# Shaping a minibinder against an FCD domain

The target, an FCD domain-containing protein from Acidobacteriota (possibly one domain of it): MMVRARASQAGYPSRNLHGQIVHAIGRQILRGDLRPGEPVPVQRDLPASRTALREAIKVLAAKGLVETRPKTGTRVRTREAWNLLDPDVLAWRQAGAPPRPFLRSLTEVRNIIEPAAAALAAKRARAADIAAIERAYRDMEAAMPTEAVADVTPFVEADTRFHAAILQAGGNDILEQMSRVVYAALRVSLEATSRIPGSARASLPRHRAVLDAIRARKPRRAAEAMQRLVHRIARKVDVIPRRVGRGNLRHVETKDTKSKRRNDSTVKPRPTSS

The starting minibinder, 65 residues forming three helices: MTIRERLQRAARDLSFENFGSFLRRLALYVADFIMSPEAEGMSREEFNREVTKEMEKIAEEERAR

The site joins a largely hydrophobic helical surface (F102 to L120), a stretch from G171 to V181, and nearby L84, L85, R93 and P99. Residues numbered above 65 belong to the target; all others named here are the binder's. Every structure and binding effect described is computed, with none measured.

Each step mutates the working design, the best so far, and is compared with it. Mutations carry forward only where stated.

## The first two helices

What does R12Y+E17D+L23V do? The variant ranks lower. Beforehand, R12 in helix 1 rests on L84, while in helix 2 E17 has no lasting contact and L23 grazes L106, V109, M178 and V181. The variant cannot be placed reliably, and no single mutation can be blamed.

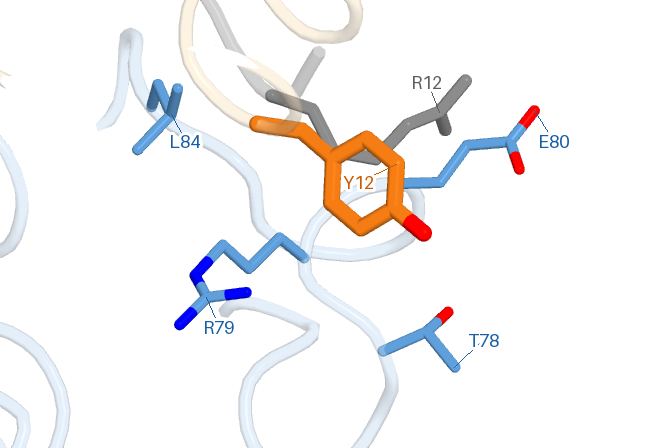
R12Y is shown near target E80 and L84, with the old side chain gray, the new one orange and target residues blue. Each close-up shows one of several predicted models, with close polar atoms joined by dashes; the text follows the consensus of the predictions, so the two can differ.

How does G20R fare in helix 2? Predicted affinity is far lower. G20 lightly touches F102 and S105, so a long, charged arginine may lack room there, although its modelled pose is too uncertain to confirm this.

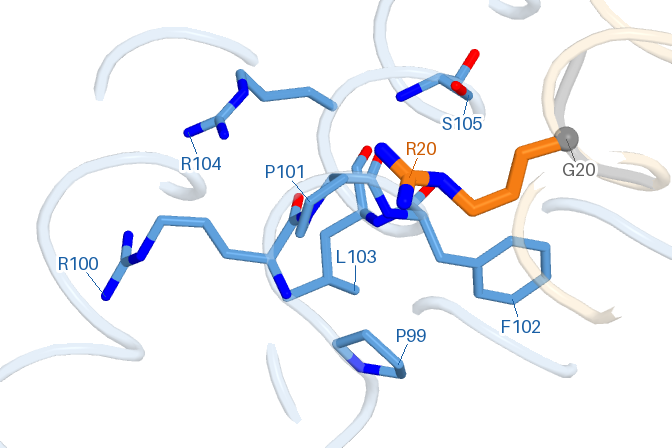
G20R is laid onto the earlier design's pose, beside target F102 and S105.

## Around target I174 and Q177

What follows from V51A in helix 3? It is predicted to bind far better and becomes the working design. Alanine sits against I174, as valine does. Elsewhere, L26 gains contact with I174, F47 with N172 and Q8 packs against N83, while R4 loses its hydrogen bond to N83. The smaller side chain may let the binder settle more closely around I174.

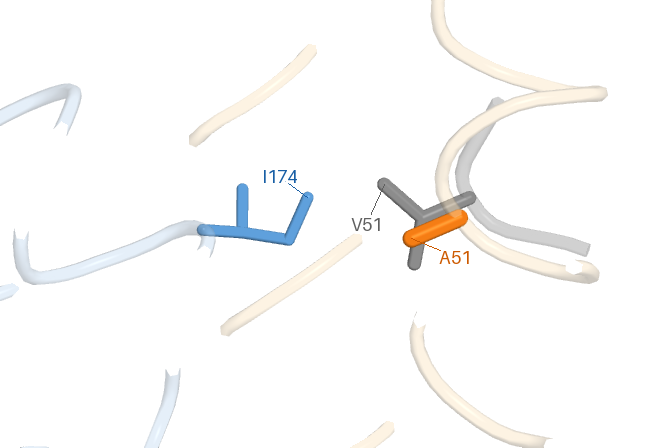
V51A is shown with target I174.

How does L7V+D32P compare? It ranks far lower. In helix 1, L7 lies against Q177, whereas valine meets L85. Position 32 has no steady target contact either way, but proline could distort helix 2. V30 and F47 leave I174, and new contacts, including an E40 salt bridge to K123, apparently fail to compensate. Either mutation could be responsible.

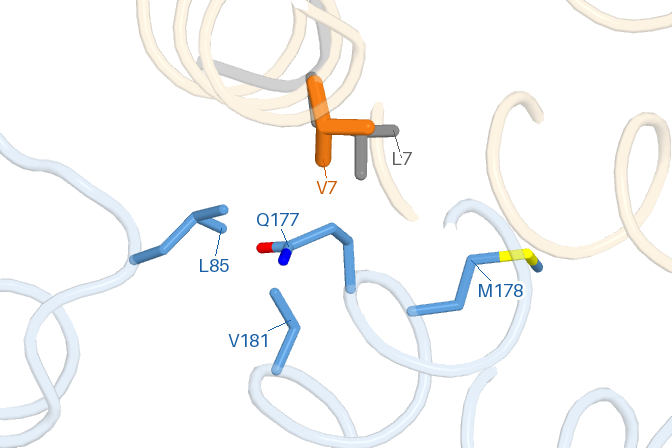
L7V is shown among target L85, Q177, M178 and V181.

What happens with I3G, early in helix 1? This mutation is expected to reduce affinity greatly. Isoleucine nestles against D173, I174 and Q177, and glycine holds none of them. V30 and F47 also lose I174, and F19 loses V181, suggesting that I3 helps seat the whole binder.

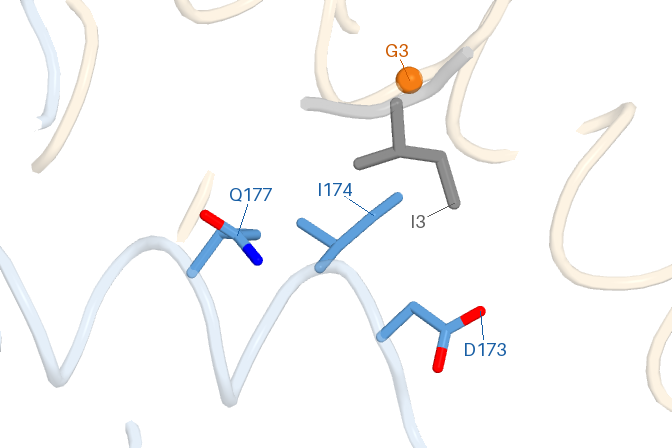
I3G is shown facing target D173, I174 and Q177.

Where does F47Q in helix 3 land? Predicted affinity is about the same. Phenylalanine leans on N172 and I174, while glutamine only brushes N172. The ring seems dispensable, though gains elsewhere, E40 pairing with K123 and R44 meeting G171, may offset its loss.

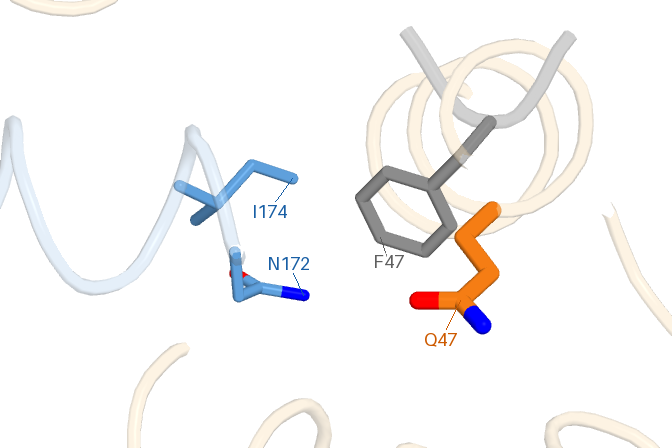
F47Q is shown beside target N172 and I174.

What about R4A+Q8E in helix 1? The pair ranks about level with the working design. R4 skims N83 and Q177, and alanine skims just Q177. Q8 hydrogen-bonds to N83 and rests against N83 and L85, whereas glutamate finds no stable partner as the pose shifts. The N83 contacts therefore appear inessential.

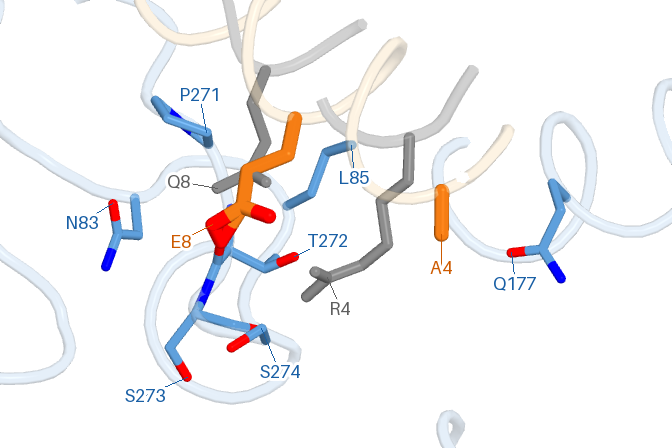
R4A+Q8E is shown with target N83, L85 and Q177.

How does I3Y turn out? It is far inferior by the score. Tyrosine keeps isoleucine's contacts with D173 and I174 but misses Q177. In helix 3, N48 loses its hydrogen bond to D173 and A51 leaves I174, so the bulky ring may wedge that helix away.

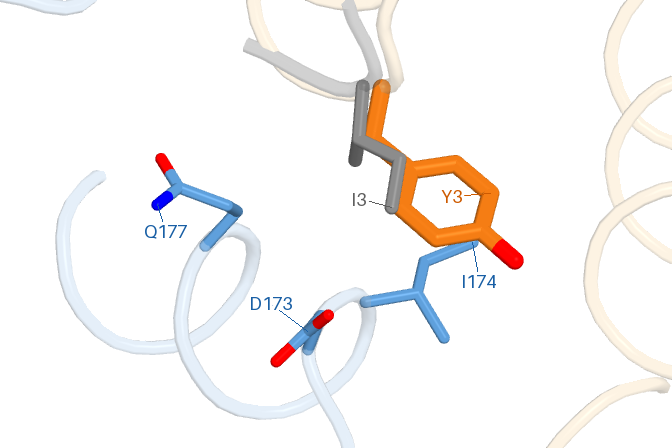
I3Y is shown against target D173, I174 and Q177.

## Helix 2 and its neighbours

What does F16M do near the start of helix 2? Predicted binding is essentially unchanged. Methionine retains the ring's contacts with Q94, P99 and F102 and also reaches L90. A flexible hydrophobic chain seems to suit this patch about as well as phenylalanine.

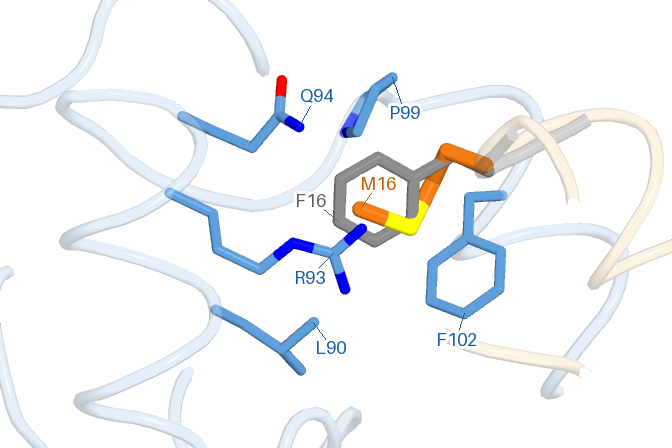
F16M is shown among target L90, Q94, P99 and F102.

What comes of I3R+L14P? The variant is predicted to bind far worse. Arginine replaces the isoleucine lying on D173, I174 and Q177, and proline replaces a loop leucine that grazes R93. No dependable pose emerges, so contacts cannot say whether altered packing, a constrained loop or both are at fault.

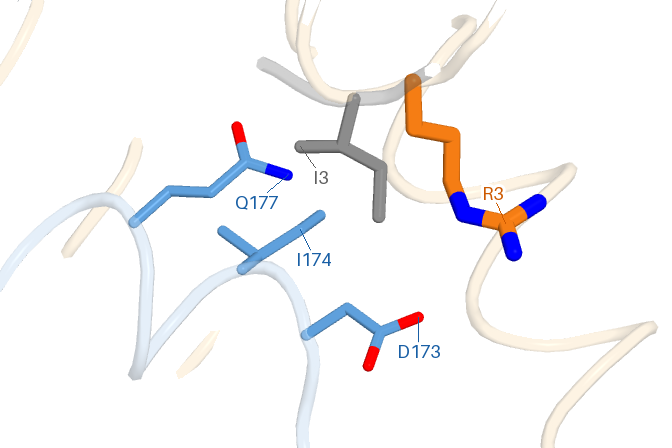
I3R is shown near target D173, I174 and Q177.

How does L7M+L26F+N48Y, with a mutation in each helix, perform? Predicted affinity is much lower. Position 7 keeps Q177, and position 26 keeps I174 and M178. N48 hydrogen-bonds to D173, whereas tyrosine lies on I174 instead. I3 loses D173, I174 and Q177, suggesting that the added bulk crowds it out, though the mutations' effects cannot be separated.

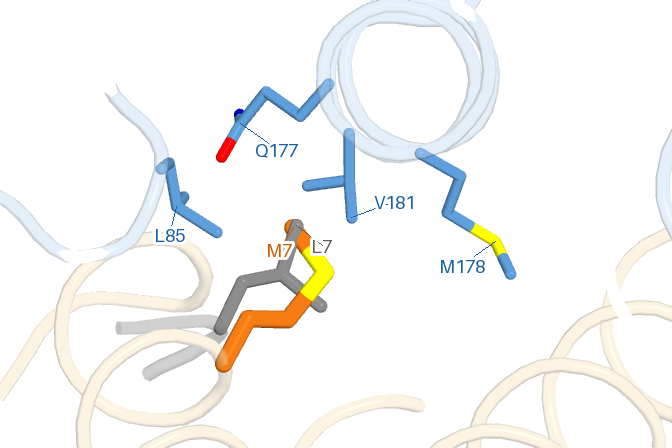
L7M is shown with target L85, Q177, M178 and V181.

What is the effect of L23Y in helix 2? It ranks far lower. Where leucine only brushes L106, V109, M178 and V181, tyrosine presses against them and hydrogen-bonds to the M178 backbone. Yet F19 loses V181, and L26 and F47 lose I174. The ring probably makes its own contacts at its neighbours' expense.

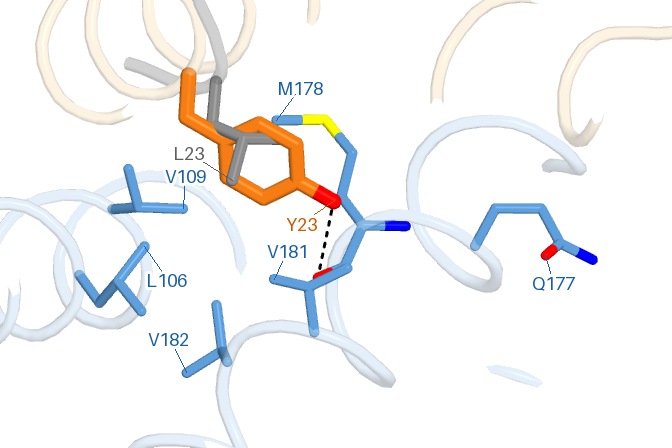
L23Y is shown among target L106, V109, M178 and V181.

## Around the rim of the site

How does S36Y+R44H fare? It is inferior by the score. Loop position 36 makes no lasting contact as either residue. In helix 3, R44's salt bridge with D173 gives way to a histidine hydrogen bond to the G171 backbone, and the pose moves. Losing the charge pair is a plausible cause, but R44H is not tested alone.

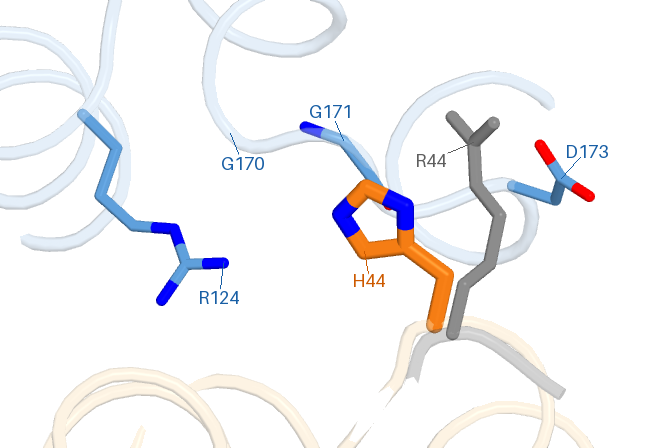
R44H is shown near target G171 and D173.

What does F16Y+L28K do in helix 2? The pair is expected to enhance affinity and joins the working design. Tyrosine stays on P99 and F102 and turns the Q94 contact into a hydrogen bond. Lysine, like leucine, lies against I112, presumably through its hydrocarbon stem. Elsewhere, Q8 gains L84 and R24 gains S105, while L26 loses I174 and F47 loses N172. The hydrogen bond may help, but neither mutation is isolated.

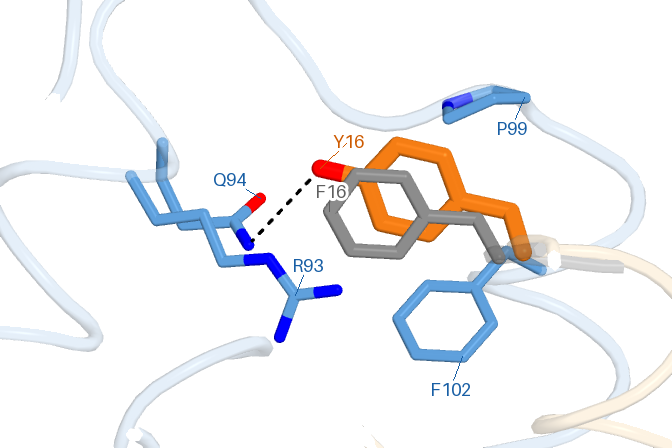
F16Y is shown with target R93, Q94, P99 and F102.

Where does Q8E+K28E+A31V stand? It ranks higher and becomes the working design. In helix 2, A31 scarcely reaches I112 and A116, whereas valine fits against both and I113; position 28 stays on I112. E8 keeps L85 but gives up N83, L84 and a hydrogen bond to the W82 backbone. A11 also loses its backbone hydrogen bond to R93, and A27 leaves V109. Fuller hydrophobic packing at position 31 may outweigh these losses, though the credit belongs to the set.

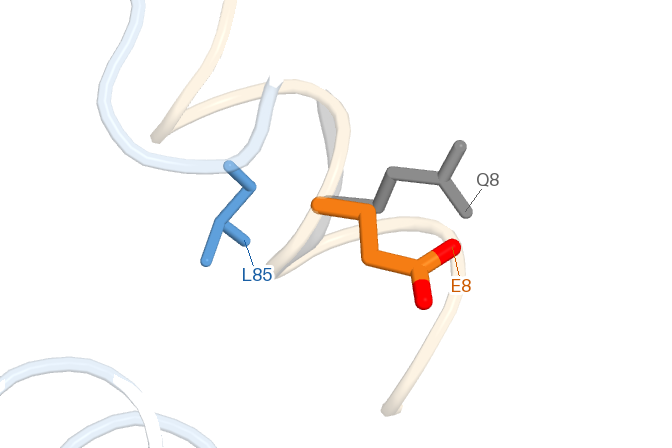
Q8E is shown beside target L85, with the old binder laid onto the new pose.

What results from F19V+G20A in helix 2? Predicted affinity is lower. F19 spans F102 and V181, but valine reaches only F102. Alanine rests on F102, where glycine merely skims F102 and S105. Lost reach at position 19 or crowding at position 20 could explain the decline.

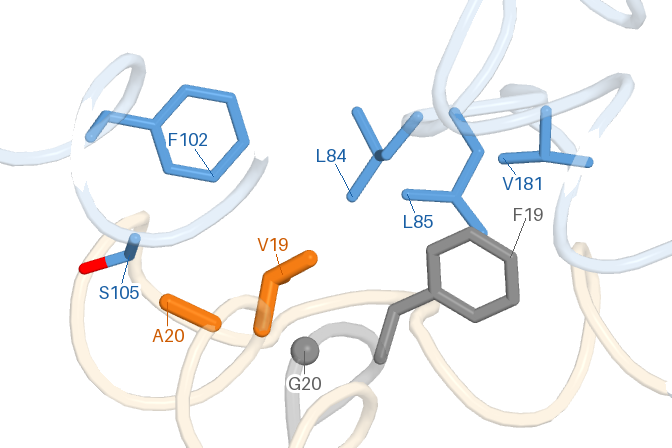
F19V+G20A is shown with target F102, S105 and V181.

## The whole interface

The best design overall carries Q8E+F16Y+L28E+A31V+V51A. It ranks far higher than the start, and its interface is modelled with confidence.

Its sequence: MTIRERLERAARDLSYENFGSFLRRLAEYVVDFIMSPEAEGMSREEFNREATKEMEKIAEEERAR

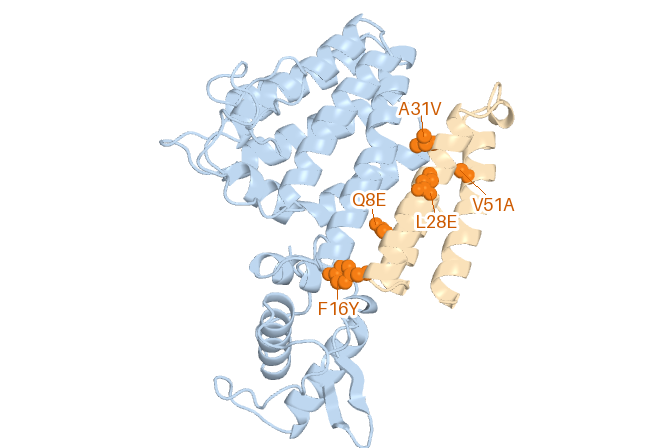
The final complex shows the target in pale blue and the binder in pale orange, with side chains that differ from the start as orange spheres.

The predictions favor closely fitted hydrophobic side chains around target I174: isoleucine at binder position 3 and a small alanine at 51, the only mutation to improve the ranking by itself. Beside them, R44 and N48 supply charged and polar partners for target D173.

Along helix 2, the favored design has aromatic Y16 and F19 against target F102, with L26, A27, V30, V31 and I34 covering the hydrophobic surface and R24 pairing with target E108. Some of these are never varied, so their support comes from modelled contacts alone. Position 28 reaches target I112 with either charge, and positions 16 and 47 tolerate some change.

The predictions argue against glycine or tyrosine at 3, arginine at 20 and tyrosine at 23. Prolines at 14 and 32 are suspect too, though each is tried only in combination. Above all, they disfavor added bulk that gains local contacts while neighbouring residues lose their hold on target I174.